Target, a helix-turn-helix transcriptional regulator from Bacillota: MTNKNNYGIIVLTKKEGLKTRMENRIKELRKPLGLSQHRLGKRSGVTRITINRIETENTVPTLKVANDIANTLGVCIYQVFDLDGTGRYKCLNCNCDNN

Starting antibody Fv, with each chain numbered sequentially: VH: QVQLVQSGAEVKKPGASVKVSCKASGYIDDDYTIHWVRQAPGQGLEWMGWILPNVDVTKYAQNFQDRVTMTRDTSISTAYMELSRLRSDDTAVYYCARPKFSEEDPSEPYWGQGTTVTVSS VL: DIVMSQSPSSLSASVGDRVTITCKSSQSLSSGGFGDDGVAWYQQKPGKSPKLLIYWASKRYSGVPDRFSGSGSGTDFTLTISSLQPEDFATYYCQQGPFSVTFGQGTKLEIK

Predicted structure:
Amino acid sequence: MTNKNNYGIIVLTKKEGLKTRMENRIKELRKPLGLSQHRLGKRSGVTRITINRIETENTVPTLKVANDIANTLGVCIYQVFDLDGTGRYKCLNCNCDNN
Amino acid sequence: QVQLVQSGAEVKKPGASVKVSCKASGYIDDDYTIHWVRQAPGQGLEWMGWILPNVDVTKYAQNFQDRVTMTRDTSISTAYMELSRLRSDDTAVYYCARPKFSEEDPSEPYWGQGTTVTVSS
Amino acid sequence: DIVMSQSPSSLSASVGDRVTITCKSSQSLSSGGFGDDGVAWYQQKPGKSPKLLIYWASKRYSGVPDRFSGSGSGTDFTLTISSLQPEDFATYYCQQGPFSVTFGQGTKLEIK
């Protein structure tokens, strides 16, 4: 699908040509720990709305927010967020995962 | 009703390893934690860590970080705790537990019956 | 790491007494409101697994008698037994969690 603009430039929609989402396991981690989005947000220093946008992949968090969420859950950031897009939830270039 | 049933007592020599199992009997949700807690004779409760079996994510207490491994076999609803390089002060009762921290967790809390591990020369 | 400092370490009391056990955390456990998450109180009798009494600092677990109550926020948490019964002589532990868990050192409640 293409959109024309003021100068006839063909622009591909972001969703067709790019990945704009980052998968995560926030729900799978927070629920067994007894945390609503609201309480995760309060402990992480962000709003419930922000947690929901991140959890549902509508917003990619900043590095600080992602780190604050991982620290609140008590696990490595690679175990929370699919940072490399592989779905493995492991660091490829480091050994930060202490199972 | 859910019960956590642990493997039987173990006697080990210093330097060995022990692996304790914790089987959830009855129906459980896919999303649950299993915590491991130990208690030396006459002492208080000491948290060792937790595992989320469904996503294979673990968190270990700092004191045990280099000696403990928590694993699972979800096909038989069983969690495992392995403690290596045992020493005499690892003599304790080891519990698996499913604690309750908030109302937002619908799970019922359960503690296993405990597994006595004795480490002696 | 959050340290839970429980006091007293032991306590002698008679049936019918009101007993108060306190637990103090090294960091505030508040998430900015009343009723701190993740503080629980357990009862343990010799040779038995711990039993949950209170969770969410003040919420009595199903089947726990009314004489048990929990309160507190921030750093200071209290378990109160309003009128001791013979079956209440046990060891009590506070606990914070669920992310990384720490227990208080325990309070042994004995018959006077």

All structures and outcomes here are computed predictions, not laboratory measurements.

## Step 1: Heavy-chain Thr58

Does heavy-chain Thr58Pro leave binding unchanged?

No, predicted binding falls sharply. The CDR-H2 threonine only grazes target Val75, Gln79, Asn98 and Asn99, yet with proline the complex cannot be modelled reliably. Such slight contacts hardly explain the loss, so the likelier cause is backbone distortion by proline's ring and missing amide hydrogen. The starting design remains the incumbent, the best so far.

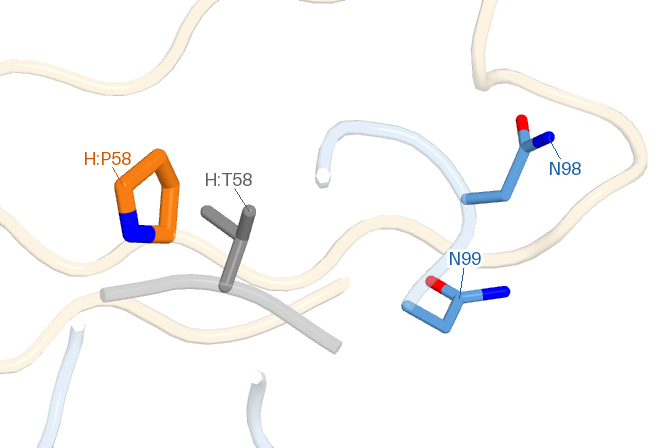
Heavy-chain Thr58Pro is shown near target Asn98 and Asn99, with the old side chain gray, the new one orange and target residues blue. Throughout, dashed lines are the polar contacts of just the one model drawn; the text follows the consensus of the predictions, so the two can differ.

## Step 2: Light-chain Phe99

Is light-chain Phe99Pro deleterious to binding of the target?

No, it is predicted to be highly advantageous. In CDR-L3, phenylalanine lies against target Leu33, Leu35, Arg43 and Leu73. Proline keeps only Leu73 and adds Gly74, while heavy-chain Ser102 gains packing against target Gly34. A compact, rigid residue may let the antibody seat better than a bulky aromatic ring does. This variant becomes the incumbent.

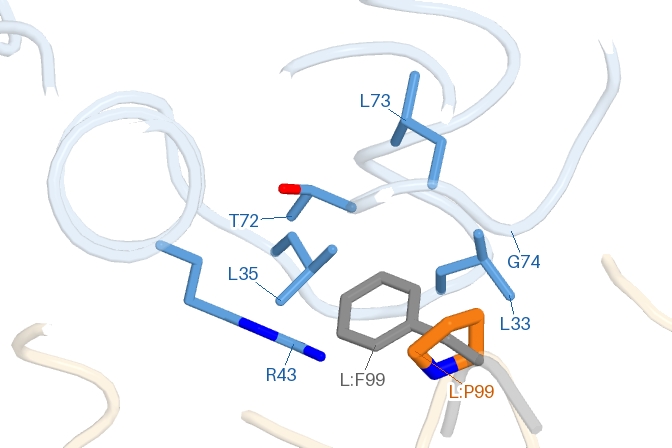
Light-chain Phe99Pro is shown among target Leu33, Leu35, Arg43, Leu73 and Gly74.

## Step 3: Light-chain Pro99

Should light-chain Pro99Thr be considered a downgrade from the incumbent?

Yes, it is a predicted downgrade. Threonine keeps target Leu73, reaches Leu33 and hydrogen-bonds to the Thr72 backbone, but gives up Gly74. Heavy-chain Thr33 gains a hydrogen bond to target Pro32, while heavy-chain Val55 loses one to target Arg25. The new bonds apparently cannot make up for proline's shape, and proline stays.

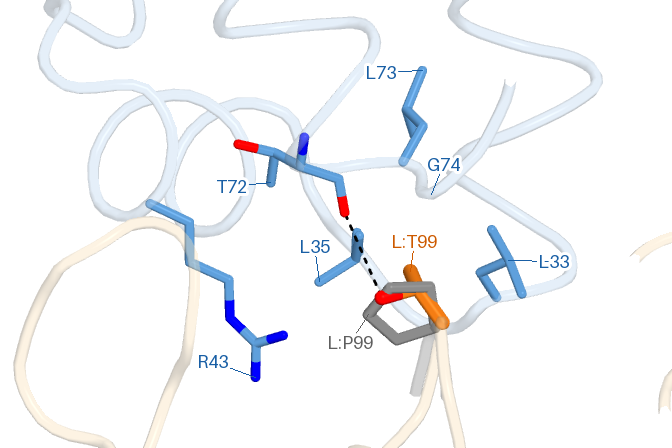
Light-chain Pro99Thr is shown with target Leu33, Thr72, Leu73 and Gly74.

## Step 4: Heavy-chain Val55, light-chain Phe34 and Pro99

Does heavy-chain Val55Ala + light-chain Phe34Leu + light-chain Pro99Leu make this a better binder?

No, it is predicted to be a far worse one, and the incumbent stands. Alanine loses valine's hold on target Arg25 and Glu28. Light-chain Leu34, like the phenylalanine, only skims the target. Light-chain Leu99 touches target Leu33, Leu35, Thr72 and Leu73 but misses Gly74. Losing either the valine or the proline could be costly, but their effects cannot be separated here.

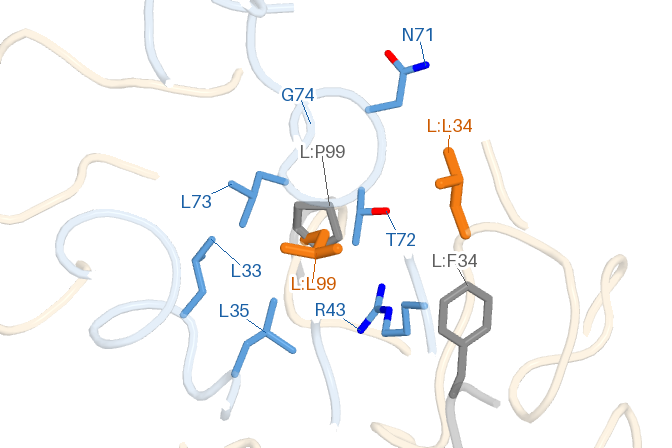
Light-chain Pro99Leu + Phe34Leu is shown with target Leu33, Leu35, Arg43 and Leu73.

## Step 5: Light-chain Pro98

Does light-chain Pro98Gly leave binding unchanged?

No, modelled binding goes down. Proline rests on target Leu33, and its backbone hydrogen-bonds to Arg43. Glycine makes no lasting contact, and neighbouring light-chain Pro99 loses target Leu73. Glycine removes nonpolar surface and probably loosens CDR-L3, so the incumbent keeps its proline.

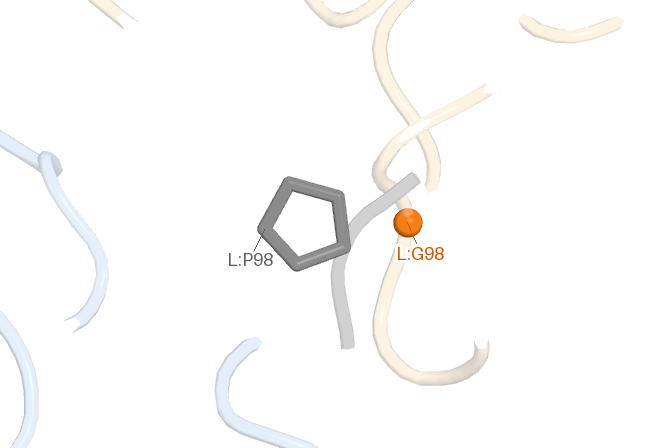
Light-chain Pro98Gly is shown with the old binder overlaid on the new pose and no target residue near enough to draw.

## Step 6: Heavy-chain Thr58

Is heavy-chain Thr58Leu deleterious to binding?

No, it is predicted to be neutral. Threonine has no persistent target contact in the incumbent, whereas leucine reaches target Asn98. That residue lies in a loop at the chain's end, where extra packing may be worth little. The replacement is not kept.

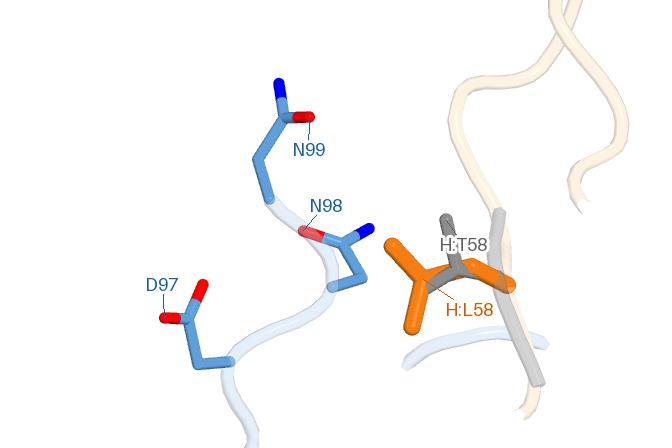
Heavy-chain Thr58Leu is shown beside target Asp97, Asn98 and Asn99.

## Step 7: Light-chain Gly33

Should we count light-chain Gly33Glu as a downgrade?

No, the prediction is essentially a lateral move, and glycine stays. Neither residue engages the target from this CDR-L1 position. Salt bridges appear elsewhere, from heavy-chain Glu104 to target Lys31 and from light-chain Asp36 to target Arg39. They bring no evident benefit, perhaps because exposed charges interact nearly as well with water.

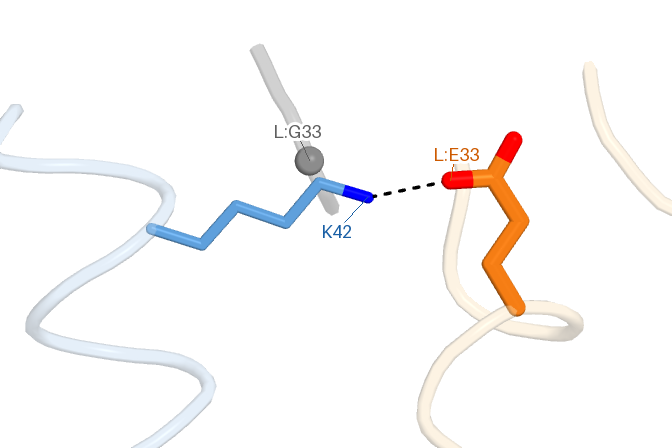
Light-chain Gly33Glu is shown near target Lys42, with the old binder overlaid on the new pose.

## Step 8: Heavy-chain Leu52

Does heavy-chain Leu52Ile make this a better binder?

Yes, by prediction it does, and the variant becomes the incumbent. Both CDR-H2 side chains sit against Leu29 and Pro32 on a target helix, so the contacts alone do not explain the gain. Isoleucine branches closer to the backbone and may fit this nonpolar patch more snugly.

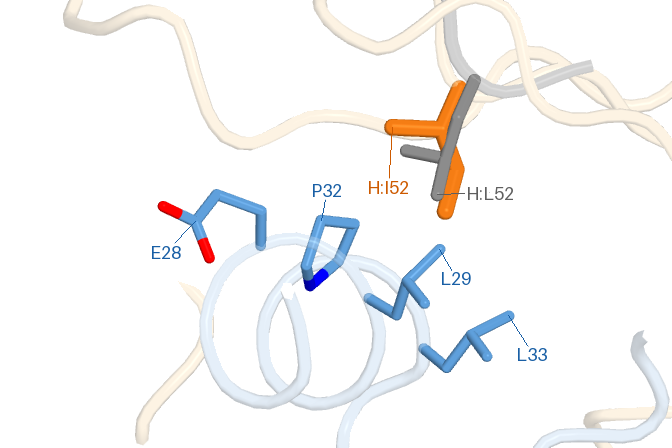
Heavy-chain Leu52Ile is shown with target Glu28, Leu29, Pro32 and Leu33.

## Step 9: Heavy-chain Trp50

Does heavy-chain Trp50Tyr leave binding unchanged?

No, computed binding goes down. The CDR-H2 tryptophan spans target Leu33 and Val75, while tyrosine reaches only Leu33. Contacts gained elsewhere, including heavy-chain Ile52 against target Leu33, do not compensate. The larger double ring seems better suited to bridging these hydrophobic residues, and tryptophan stays.

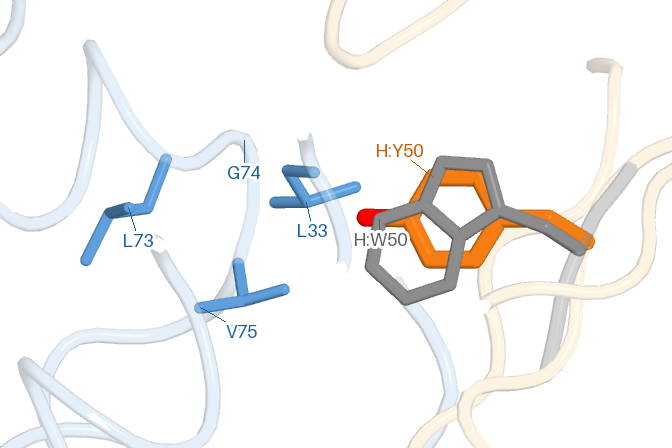
Heavy-chain Trp50Tyr is shown with target Leu33, Leu73, Gly74 and Val75.

## Step 10: Heavy-chain Thr33

Is heavy-chain Thr33Met deleterious to binding?

No, it is modelled as neutral. The CDR-H1 threonine touches target Pro32 and hydrogen-bonds to its backbone. Methionine lacks the hydroxyl for that bond but covers both Pro32 and Leu33. Added packing plausibly offsets the lost bond, and the incumbent is unchanged.

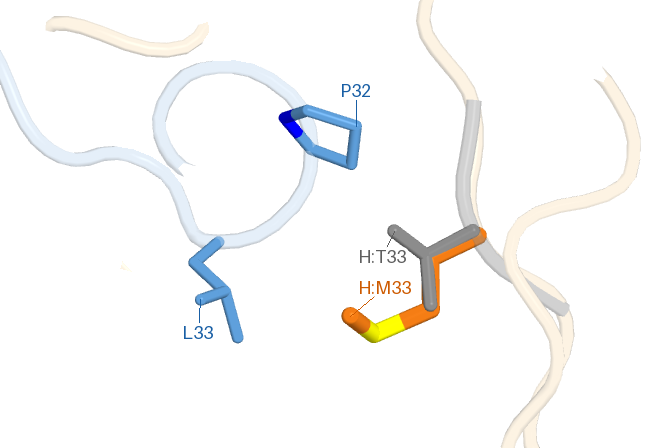
Heavy-chain Thr33Met is shown beside target Pro32 and Leu33.

## Step 11: Heavy-chain Trp50 and Val57, light-chain Pro98

Should heavy-chain Trp50Leu + heavy-chain Val57Asp + light-chain Pro98Trp be considered a downgrade?

Yes, it is predicted to be a severe one, and it is dropped. In the incumbent, tryptophan covers target Leu33 and Val75, valine meets Leu29 and Val75, and proline rests on Leu33. The variant yields no trustworthy bound structure. Lost surface, a charge facing nonpolar residues and excess bulk could each contribute, but none can be singled out.

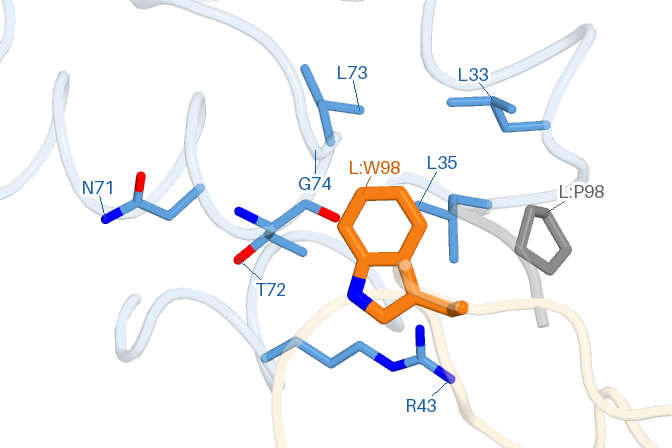
Light-chain Pro98Trp is shown near target Leu33, Leu35, Arg43 and Leu73, with the variant overlaid on the earlier design's pose.

## Step 12: Heavy-chain Val55 and Ser102, light-chain Asp36

Does heavy-chain Val55Trp + heavy-chain Ser102His + light-chain Asp36Glu make this a better binder?

No, it is expected to be a worse one, and the incumbent holds. Tryptophan keeps target Glu28 but loses valine's packing and backbone hydrogen bond with Arg25. Histidine meets target Gly34 just as serine does, and glutamate gives up aspartate's faint contact with target Arg39. Losing Arg25 is a plausible cause, though no variant isolates it.

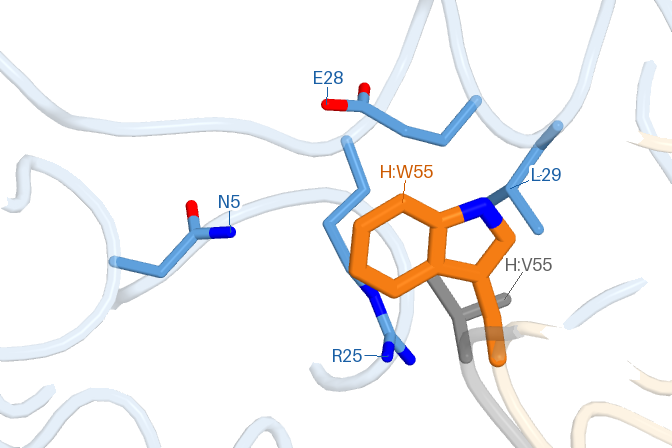
Heavy-chain Val55Trp is shown with target Asn5, Arg25, Glu28 and Leu29.

## Step 13: Light-chain Asp37

Does light-chain Asp37Tyr leave binding unchanged?

Yes, predicted binding is about the same. The CDR-L1 aspartate forms salt bridges with target Arg39 and Arg43, whereas tyrosine makes no stable contact. As in step 7, charge pairs with this basic patch seem to contribute little on balance. Aspartate is retained.

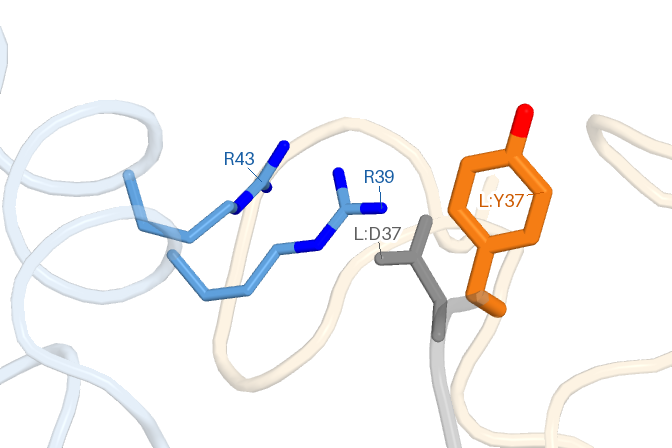
Light-chain Asp37Tyr is shown near target Arg39 and Arg43.

## Step 14: Light-chain Asp36

Is light-chain Asp36Glu deleterious on its own?

No, it is computed to be neutral, and it is not adopted. A glancing contact with target Arg39 disappears, as does the packing of heavy-chain Glu104 against target Ser36. Both losses also occur in step 12, which suggests that the decline there comes from one or both heavy-chain replacements.

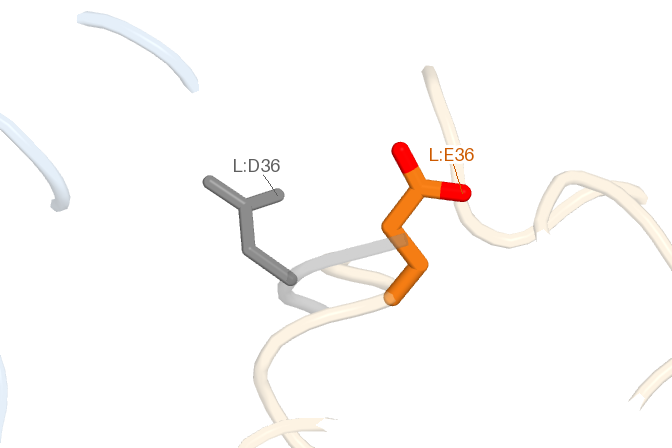
Light-chain Asp36Glu is shown with the old binder overlaid on the new pose and no target residue within drawing range.

## Step 15: Heavy-chain Tyr32

Should we regard heavy-chain Tyr32Leu as a downgrade?

No, it is modelled as a lateral move, so tyrosine stays. Either side chain merely brushes target Pro32. Heavy-chain Asp31 gains packing against target Lys31, and heavy-chain Glu104 loses it against target Ser36. The aromatic ring appears dispensable at this edge of the interface.

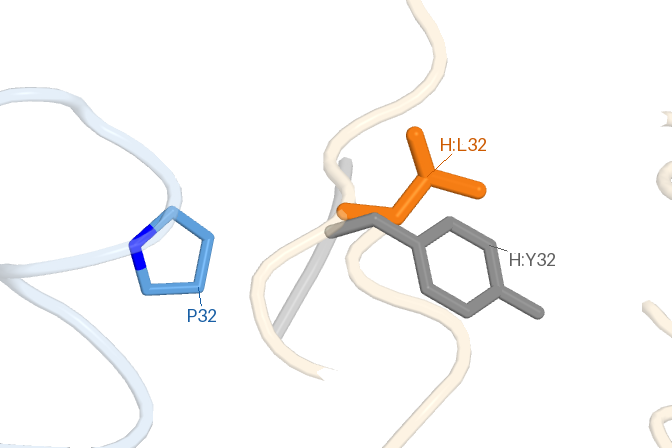
Heavy-chain Tyr32Leu is shown beside target Pro32.

## Step 16: Light-chain Ser31, Gly32 and Trp56

Does light-chain Ser31Asp + Gly32Ala + Trp56Tyr make this a better binder?

No, it is predicted to be much the same. Aspartate, like serine, only grazes target Arg43, and neither glycine nor alanine holds a contact. In CDR-L2, tyrosine loses tryptophan's packing against target Arg39. Unless opposing effects cancel, that contact matters little. None of these replacements is carried forward.

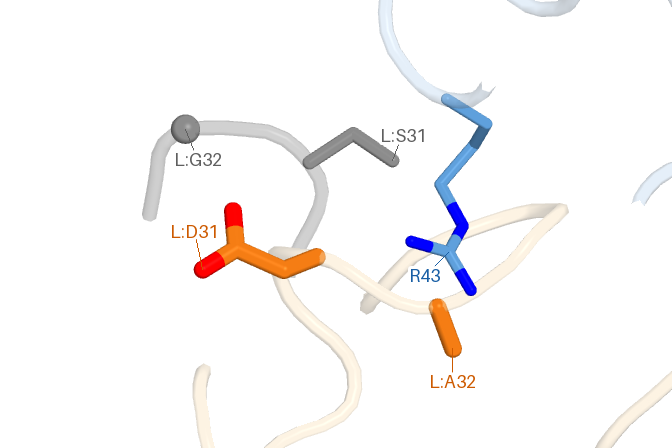
Light-chain Ser31Asp + Gly32Ala is shown near target Arg43, with the old binder overlaid on the new pose.

## Step 17: Heavy-chain Thr58

Does heavy-chain Thr58Ser leave binding unchanged?

Yes, modelled binding is essentially unchanged, and threonine stays. A marginal contact with target Asn99 gives way to one with Asn98. Since both the smaller serine and the larger leucine are tolerated, proline's effect in step 1 probably arises from the backbone.

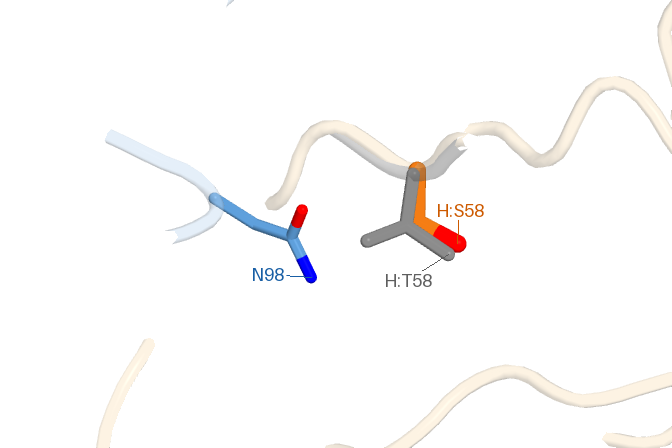
Heavy-chain Thr58Ser is shown beside target Asn98.

## Step 18: Heavy-chain Pro99 and Glu103, light-chain Leu29

Is heavy-chain Pro99Val + heavy-chain Glu103Asp + light-chain Leu29His deleterious to binding?

No, it is predicted to be advantageous and becomes the incumbent. None of the old residues has a lasting target contact. In CDR-H3, valine now brushes target Pro32 and aspartate skims Gly34, Leu35 and Ser36, while the light-chain histidine remains unengaged.

The firmer changes are indirect. Heavy-chain Ile52 reaches target Leu33, heavy-chain Phe101 settles against target Pro32, and heavy-chain Glu104 hydrogen-bonds to target Ser36, although heavy-chain Ser102 leaves target Gly34. CDR-H3 may be seating differently, but no single replacement can be credited.

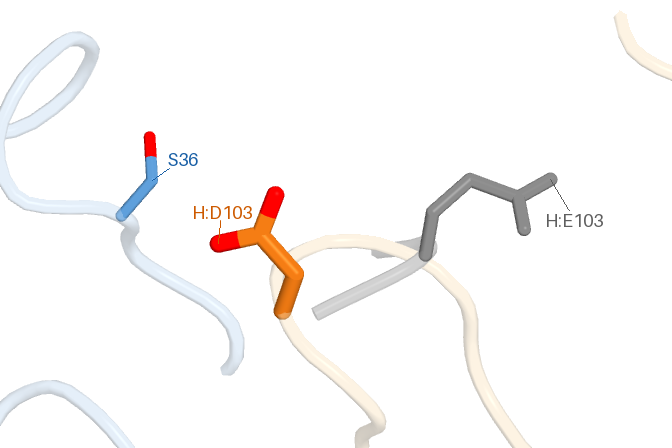
Heavy-chain Glu103Asp is shown near target Ser36, with the old binder overlaid on the new pose.

## What this target wants

The best design overall carries heavy-chain Leu52Ile + Pro99Val + Glu103Asp and light-chain Leu29His + Phe99Pro. Its interface is confidently modelled, and it is predicted to bind far better than the starting design.

Its sequence is: VH: QVQLVQSGAEVKKPGASVKVSCKASGYIDDDYTIHWVRQAPGQGLEWMGWIIPNVDVTKYAQNFQDRVTMTRDTSISTAYMELSRLRSDDTAVYYCARVKFSDEDPSEPYWGQGTTVTVSS VL: DIVMSQSPSSLSASVGDRVTITCKSSQSHSSGGFGDDGVAWYQQKPGKSPKLLIYWASKRYSGVPDRFSGSGSGTDFTLTISSLQPEDFATYYCQQGPPSVTFGQGTKLEIK

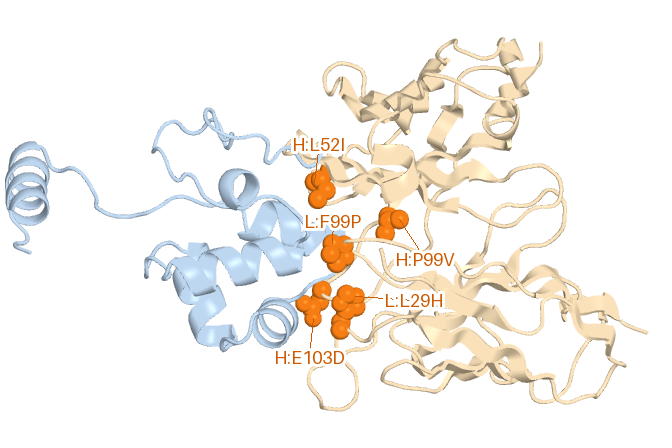
The whole final complex is shown with the target pale blue, the binder pale orange and side chains that differ from the start as orange spheres.

The predictions favor closely fitted nonpolar side chains over target Leu29, Pro32, Leu33 and the stretch from Leu73 to Val75. On the heavy chain, that means a broad aromatic Trp50 and a branched Ile52. On the light chain, it means compact, rigid prolines at 98 and 99. Of the residues tried at light-chain 99, proline fares best and is the only one to pack against target Gly74.

Heavy-chain Val55 against target Arg25 and Glu28, and heavy-chain Val57 against target Leu29, also look worth keeping, though they are changed only in combinations. The replacements of step 18 are best kept together, with heavy-chain Phe101 covering target Pro32 to Gly34 and heavy-chain Glu104 meeting target Ser36 and Arg39, although neither residue is tested directly.

The predictions disfavor proline at heavy-chain 58, tyrosine at heavy-chain 50, glycine at light-chain 98, and phenylalanine or threonine at light-chain 99. They give little reward for light-chain salt bridges to target Arg39 and Arg43 or for extra contact with the target's tail. What they favor most is the fit around the hydrophobic patch.